# Fitting a nanobody to a charged, helical site on a Selenomonas protein

How do you grip a surface where charged and oily side chains sit side by side? A binder has to cover the nonpolar patches, yet every polar group it pulls away from water needs a new partner. That is the problem at this largely helical site on an endonuclease domain-containing protein from an uncultured Selenomonas species.

Here is the target: MRHFRATPYAKARSKELRRDMTASERHLWYDYLSKHTPRFHRQRPIGPYVADFFCPDATLIIELDGDVHGGEAQIQHDDQRTHYLENYGFRIIRFRSKDIFKNFEGICAEIENAIGDPTIKGKRY

And here is our starting nanobody: QVQLVESGGGLVQAGGSLRLSCAASGRSLRNLTFGWFRQAPGKEREFVAAISWSDGSTYYADSVKGRFTISRDNAKNTVYLQMNSLKPEDTAVYYCAARYYFGDYDDPSKYLYWGQGTQVTVSS

Modelled complex:
């Protein structure tokens, strides 16, 4: 599928992000997703965007949202990103970064549910 | 999501053997670590053994090492605890539990799914 080709910027950004993962991203990756079946990829470039985590078999993207305050520009960027990815068949599920530490096993259970139920998407907070 | 059902408990004389079974049902069982815990009256829940479904790695409490063996049967989605050389101190309710996190396998607070428990009584 040629319309999913990563841009040169996204490829470079993906390599940088894999080197500098946040504590929440490291926890989710190393303690759960890295040995998961079906397989996940981290910091995967998809078109102009970099997905935090991506499961090809479920066409599922997992995003960890920080505590950044949402402004009008941020809301429009998040909507544009979501629209682009969903238009090409990807699903996006979002968790707060702090919940990765506060409710890790619950987050893992929600991810398992999302893999098995394609109607599950969006913010899980 | 994930349901766990223990069986195989009972009354046995000291020195005897029992095999506990934990039948698991649900999705993505291969991403789980399964643990056996036990709880005697008036005591806290105690780690016994754990097995990672994916690679079969096993872990044991010192008190049962060499006497108990944890195993799994992928075809039956079942985890087993073979208990040999049983002692009265092994008397407890035994619980099967499951979790996704790879570390802290001996911490019951980290386990998300629990069975109902099965009683093991070892008479002297």
């Amino acid at each position: 599928m040629r319309h999913f080709r990563a841009t040169p910027y996204a490829k470079a950004r993906s390599k940088e992000l894999r080197r500098d993962m946040t504590a929440s991203e490291r926890h989710l990756w190393y303690d759960y997703l890295s040995k998961h079946t079906p397989r996940f990829h981290r910091q995967r470039p998809i078109g102009p965007y970099v997905a935090d985590f991506f499961c090809p078999d479920a066409t599922l993207i997992i995003e960890l949202d920080g505590d950044v305050h949402g402004g009008e520009a941020q809301i429009q960027h998040d909507d544009q990103r979501t629209h682009y990815l969903e238009n090409y068949g990807f699903r996006i599920i979002r968790f707060r970064s702090k919940d990765i530490f506060k409710n890790f096993e619950g987050i893992c259970a929600e991810i398992e549910n999302a893999i098995g139920d394609p109607t599950i998407k969006g913010k899980r907070y | 999501q994930v349901q766990l059902v223990e069986s195989g408990g009972g009354l046995v004389q000291a020195g005897g053997s029992l095999r506990l079974s934990c039948a698991a049902s649900g999705r993505s069982l291969r991403n789980l670590t399964f643990g056996w815990f036990r709880q005697a009256p008036g005591k806290e829940r105690e780690f016994v053994a754990a097995i990672s479904w994916s690679d079969g790695s096993t872990y044991y409490a010192d008190s049962v090492k060499g006497r108990f063996t944890i195993s799994r049967d992928n075809a039956k989605n079942t985890v087993y605890l073979q208990m040999n050389s049983l002692k009265p101190e092994d008397t407890a309710v035994y619980y099967c539990a499951a979790r996704y996190y790879f570390g802290d396998y001996d911490d019951p607070s980290k386990y998300l799914y629990w069975g109902q428990g099965t009683q093991v009584t070892v008479s002297s």

We number residues sequentially along each chain, without an antibody numbering scheme. Every structure and outcome comes from computation, and none has been confirmed by experiment.

At the outset, the binder's CDR1 loop lies against the target's His36, Thr37, Glu112 and Gly116. Its CDR3 loop reaches two stretches of the target, from His27 to Lys35 and from Phe104 to Glu112.

## Tyr100→Leu

The Tyr100→Leu variant's predicted binding falls far below that of the starting design. The binder's Tyr100, in CDR3, rests against the target's Tyr32, Cys108, Ala109 and Glu112, while its backbone hydrogen-bonds to Glu105. With leucine, the complex has no reliable pose. Leucine is hydrophobic too, but it probably lacks the reach and flat face to cover this patch. Tyrosine stays.

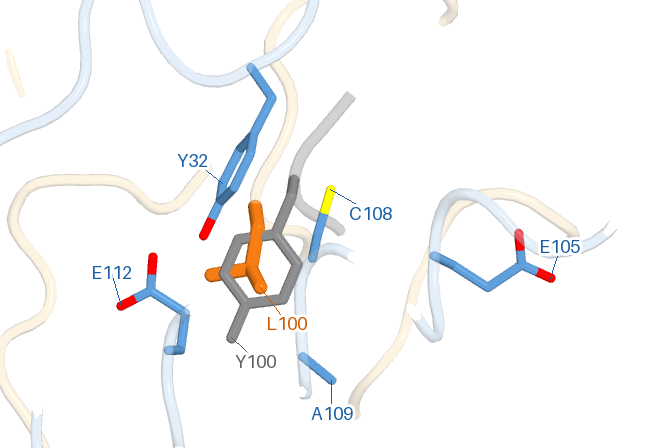
Tyr100→Leu beside the target's Tyr32, Glu105, Cys108, Ala109 and Glu112, with the old side chain in gray, the new one in orange and target residues in blue. Each close-up shows one of several predicted models, with close polar atoms joined by dashes; the description keeps to bonds found in a majority of the models.

## Tyr100→Arg

Introducing Tyr100→Arg sharply decreases the predicted affinity. Arginine has length, and a charge that could suit the target's Glu105 or Glu112, yet again no trustworthy pose emerges. Taken with leucine, this suggests that the patch around the target's Tyr32, Cys108 and Ala109 favors an aromatic ring. We keep the starting design.

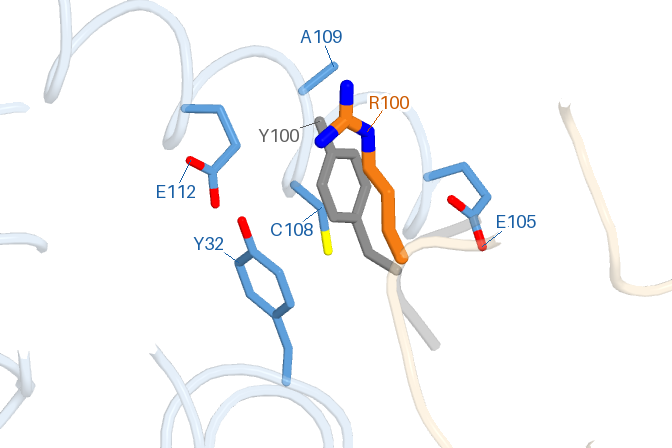
Tyr100→Arg with the target's Tyr32, Glu105, Cys108, Ala109 and Glu112.

## Tyr113→Val

We try Tyr113→Val, and modelled binding drops steeply. The binder's Tyr113, at the end of CDR3, only grazes the target's Ala109, yet the valine variant cannot be placed with confidence. So light a contact does not explain the loss. Perhaps the ring supports the loop's own shape. We leave it in place.

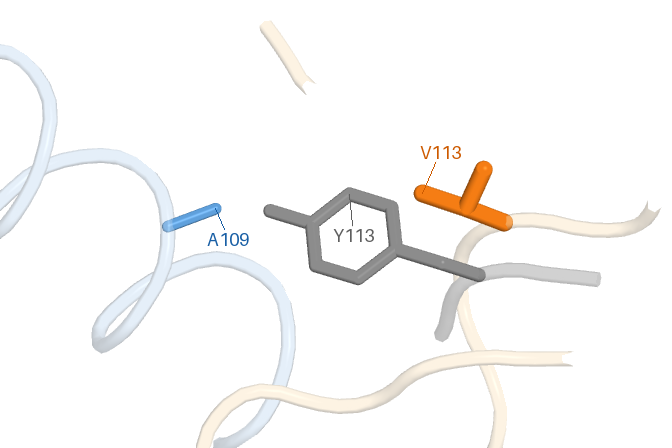
Tyr113→Val near the target's Ala109.

## Phe102→Leu

The binder with Phe102→Leu is predicted to outbind the starting design. Phenylalanine at this CDR3 position lies against the target's Asp31, Tyr32 and Lys35, whereas leucine shows no consistent contact in this prediction. The contacts therefore do not account for the gain, though a smaller side chain may let the loop settle more easily. This becomes the best design so far.

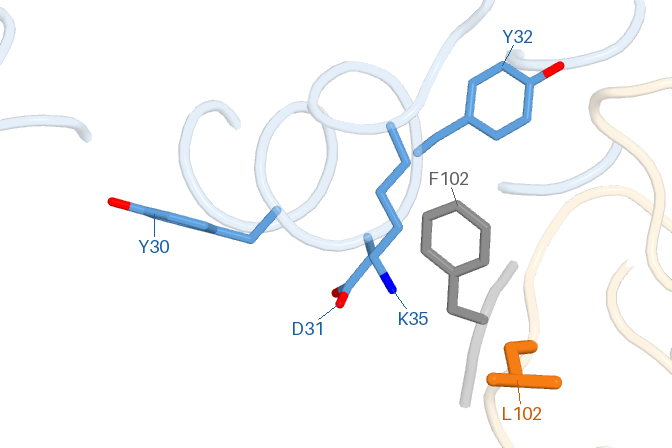
Phe102→Leu with the target's Tyr30, Asp31, Tyr32 and Lys35.

## Asn31→Tyr

Asn31→Tyr raises a flag for a large predicted loss of affinity. The binder's Asn31, in CDR1, sits against the target's His36 and hydrogen-bonds to it and to the backbone of Thr37. Tyrosine leaves the pose uncertain. Its bulky ring probably cannot put polar atoms where the short amide does, so asparagine stays.

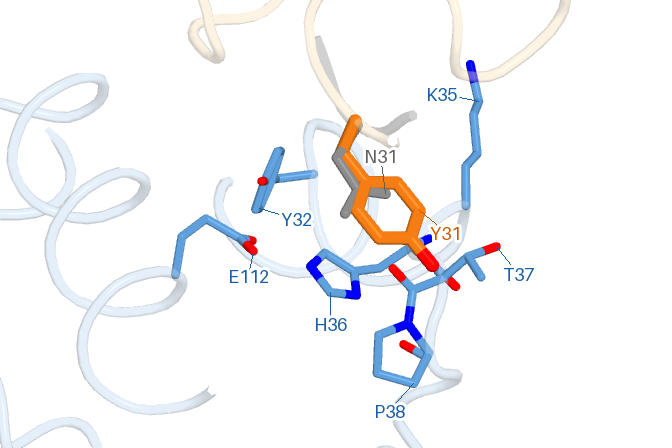
Asn31→Tyr, laid onto the earlier design's pose, with the target's Tyr32, Lys35, His36, Thr37, Pro38 and Glu112.

## Ser52→Arg

With Ser52→Arg in place, predicted binding is stronger than for the best design so far. Serine at this CDR2 position has no regular contact with the target. Arginine reaches across and hydrogen-bonds to the backbone of the target's Lys35. Its length and its hydrogen-bond donors plausibly explain the gain, and we carry it forward alongside Leu102.

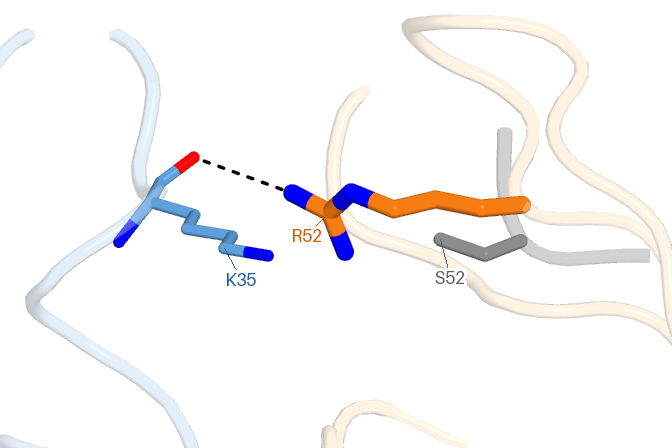
Ser52→Arg with the target's Lys35.

## Asn31→His

The Asn31→His variant's computed binding falls far short of the best design so far. Here the binder's Asn31 hydrogen-bonds to the target's His36, Glu112 and Thr37 backbone. Histidine can also donate and accept hydrogen bonds, but it yields no dependable pose. Both rings tried here fare badly, which points to a need for the amide's size and geometry. We keep asparagine.

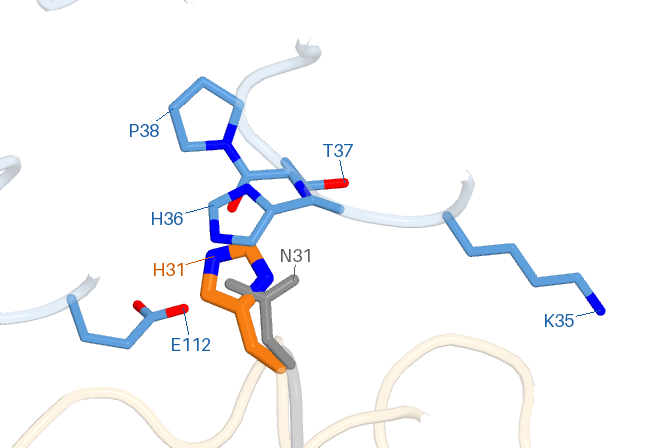
Asn31→His, laid onto the earlier design's pose, with the target's Lys35, His36, Thr37, Pro38 and Glu112.

## Leu102→Tyr

Introducing Leu102→Tyr decreases the predicted affinity. In the best design so far, the binder's Leu102 now nestles against the target's Asp31, Tyr32 and Lys35, with a backbone-to-backbone hydrogen bond to Asp31. Tyrosine retains all of this except the contact with Tyr32. A ring seems to fit this spot less well than a compact, branched side chain, so leucine stays.

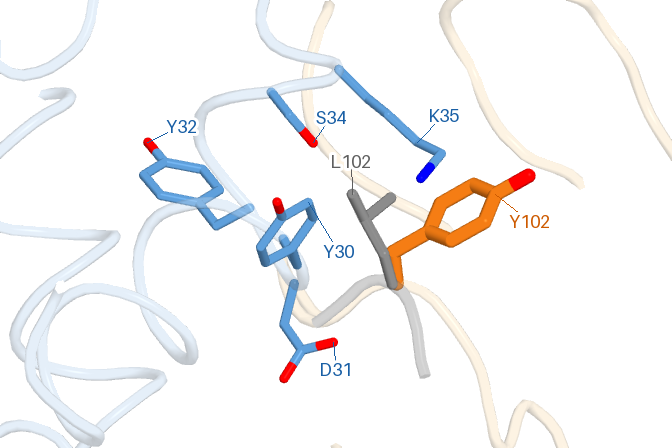
Leu102→Tyr with the target's Tyr30, Asp31, Tyr32, Ser34 and Lys35.

## Leu112→Tyr

We try Leu112→Tyr, and modelled binding holds steady. Old and new side chains at this CDR3 position both lean on the target's Glu105. Elsewhere, the binder's Arg27 picks up a contact with the target's Asn113, and its Tyr100 packs against Glu105. These additions bring no clear benefit, and we stay with leucine.

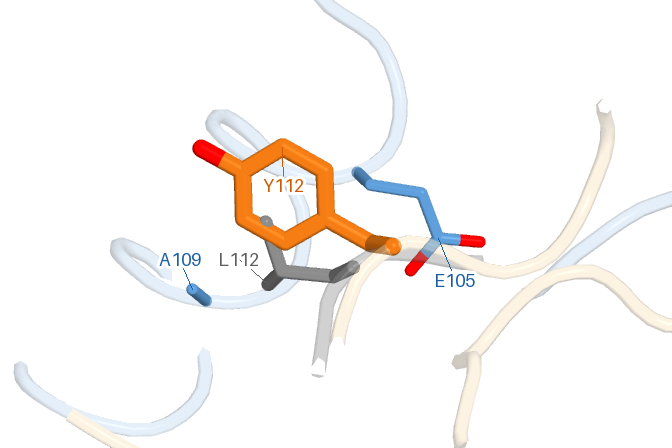
Leu112→Tyr with the target's Glu105 and Ala109.

## Lys110→His

The binder with Lys110→His is predicted to match the best design so far. Lysine and histidine at this CDR3 position each just brush the target's Glu105. With no salt bridge to lose, another polar residue can apparently stand in. The mutation is not carried forward.

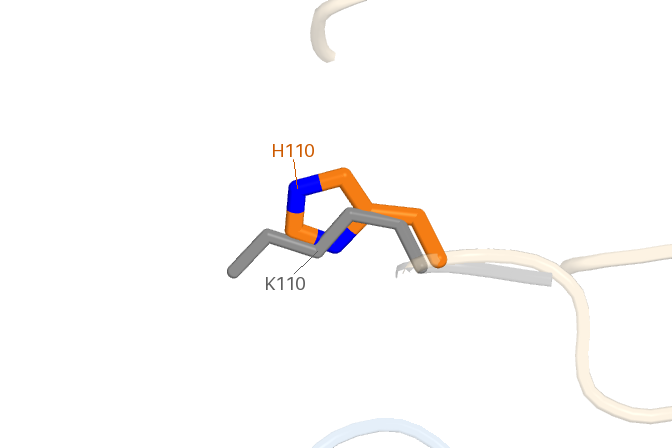
Lys110→His, with no target residue close enough to be drawn.

## Leu112→Ser

For Leu112→Ser, the prediction flags little or no change in affinity. Serine still touches the target's Glu105, and the binder's Tyr100 again gains packing against that glutamate. Leucine, tyrosine and serine all fare alike, so this contact appears to care little about size or polarity. Leucine remains.

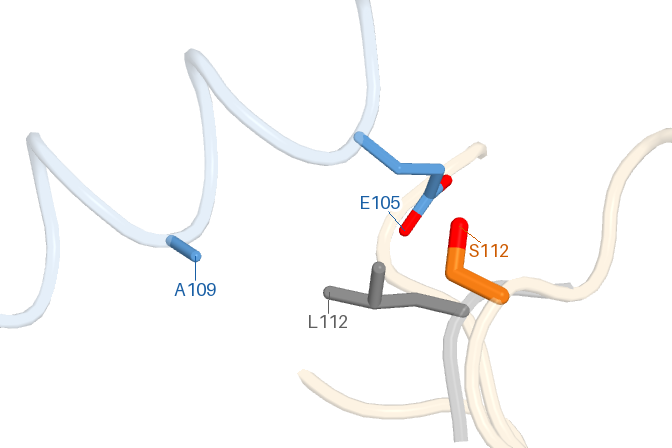
Leu112→Ser with the target's Glu105 and Ala109.

## Arg30→Gly

With Arg30→Gly in place, predicted binding is about the same as for the best design so far. The binder's Arg30, in CDR1, rests on the target's Thr37, and glycine gives that up. Meanwhile the binder's Ser28 gains packing and a hydrogen bond with the target's Glu112. The changes may offset each other, or neither may matter much. We keep arginine.

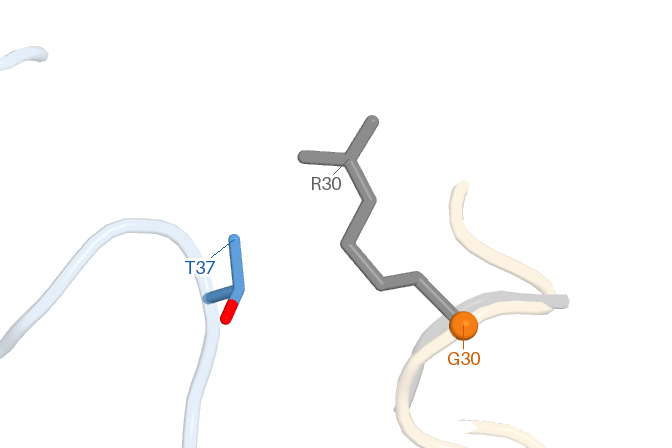
Arg30→Gly near the target's Thr37.

## Ser28→Gly

The Ser28→Gly variant's predicted binding outperforms that of the best design so far. In that design, Ser28 of CDR1 has no lasting target contact, and glycine only skims the target's Glu112.

The larger changes lie elsewhere. The binder's Asp55 forms a salt bridge with the target's Lys35, and its Arg99 packs against Glu105. The binder's Arg52 loses its hydrogen bond to the Lys35 backbone and sits near that lysine's like charge. Glycine's flexibility may let the binder reseat, with the new salt bridge helping to outweigh those costs. We carry Gly28 forward.

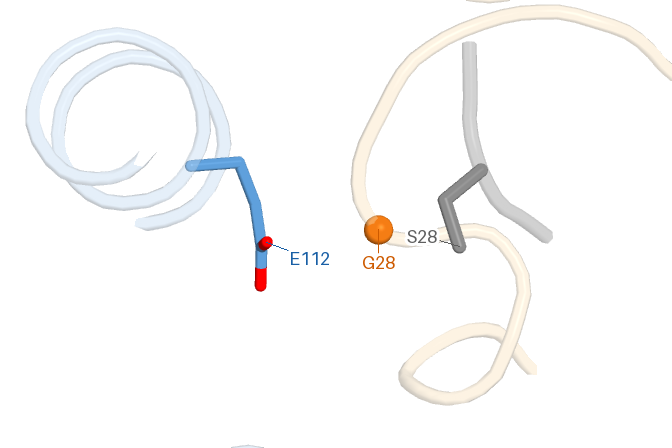
Ser28→Gly near the target's Glu112.

## Arg99→Asn

Introducing Arg99→Asn greatly decreases the predicted affinity. The binder's Arg99, in CDR3, lies against the target's Glu105 and forms a salt bridge with it. Asparagine, short and neutral, hardly reaches it.

Notice how the damage spreads. The backbones of the binder's Tyr100 and Tyr101 lose their hydrogen bonds to Glu105, and its Leu102 comes away from the target's Lys35. The salt bridge likely holds the glutamate and the loop in register. Arginine stays.

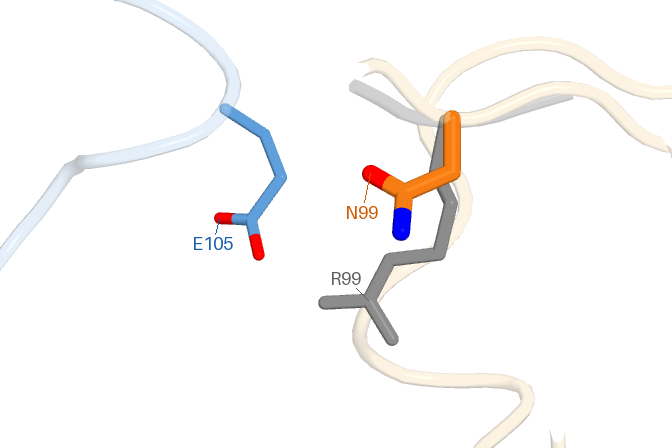
Arg99→Asn with the target's Glu105.

## Leu102→Phe

We try Leu102→Phe, restoring the starting residue, and modelled binding drops. Leucine has its backbone hydrogen bond to the target's Asp31 and its packing against Asp31, Tyr32 and Lys35. Phenylalanine holds none of these consistently. This agrees with the earlier comparisons, in which leucine also ranks above an aromatic ring, and we keep it.

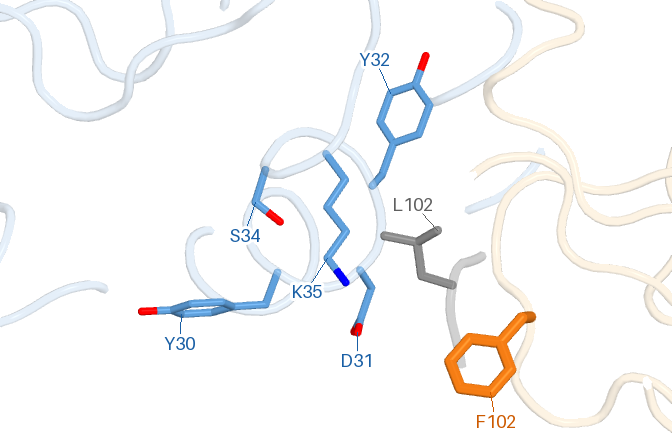
Leu102→Phe with the target's Tyr30, Asp31, Tyr32, Ser34 and Lys35.

## Arg30→Lys

The binder with Arg30→Lys is expected to bind about as well as the best design so far. By now the binder's Arg30 has no persistent target contact, and lysine makes none either. Together with the glycine result, this suggests a permissive position. We leave it unchanged.

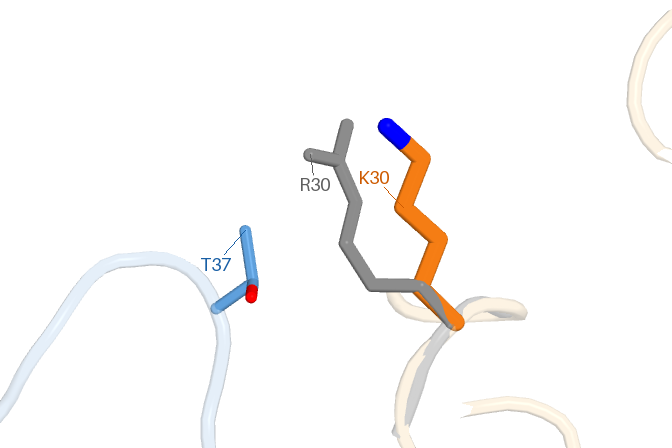
Arg30→Lys near the target's Thr37.

## Lys110→Met

Lys110→Met is flagged for a predicted loss of affinity. Both side chains make only glancing contact with the target's Glu105, so the contacts offer no explanation. Since histidine is tolerated, albeit in an earlier design, this position may simply prefer a polar residue. Lysine stays.

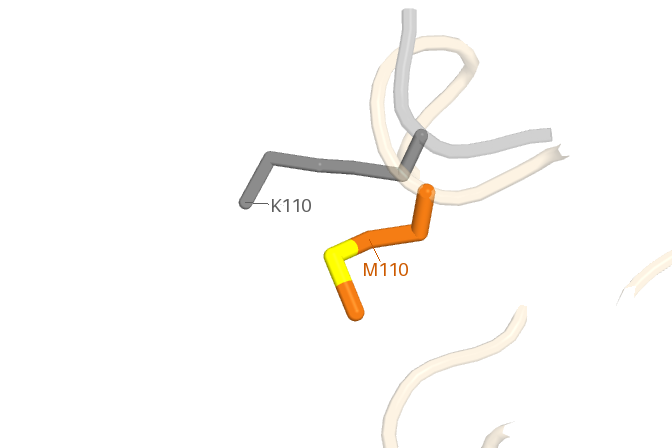
Lys110→Met, with no target residue close enough to be drawn.

## What this target wants from a binder

The best design overall carries Ser28→Gly/Ser52→Arg/Phe102→Leu. It is predicted to bind far better than the starting design, with a confidently modelled interface.

Here is its sequence: QVQLVESGGGLVQAGGSLRLSCAASGRGLRNLTFGWFRQAPGKEREFVAAIRWSDGSTYYADSVKGRFTISRDNAKNTVYLQMNSLKPEDTAVYYCAARYYLGDYDDPSKYLYWGQGTQVTVSS

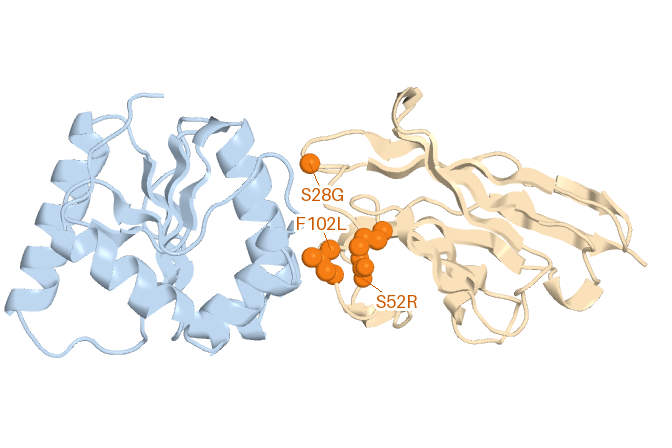
The whole final complex, with the target in pale blue, the binder in pale orange and the side chains that differ from the start as orange spheres.

The predictions favor an interface built around the binder's CDR3. They call for a long, positive side chain at position 99 to pair with the target's Glu105, which also hydrogen-bonds to the loop's backbone. They favor tyrosine at 100, over the target's Tyr32, Cys108 and Ala109, and compact leucine at 102, against its Asp31, Tyr32 and Lys35. The binder's Tyr101 covers the target's His27, Asp31 and Phe104, though no mutation tests it.

In CDR1, the predictions favor asparagine's small amide at 31, linking the target's His36, Thr37 and Glu112, and glycine at 28. In CDR2 they prefer arginine to serine at 52, although the hydrogen bond it first makes does not last. The binder's Asp55 pairs with the target's Lys35 and its Arg27 meets the target's Gly116, both also untested.

Binder positions 30 and 112 tolerate the substitutions tried. What the predictions advise against is a ring at 31 or 102, leucine or arginine at 100, a short neutral residue at 99, methionine at 110 and valine at 113, where tyrosine seems to matter far more than its faint contact would suggest.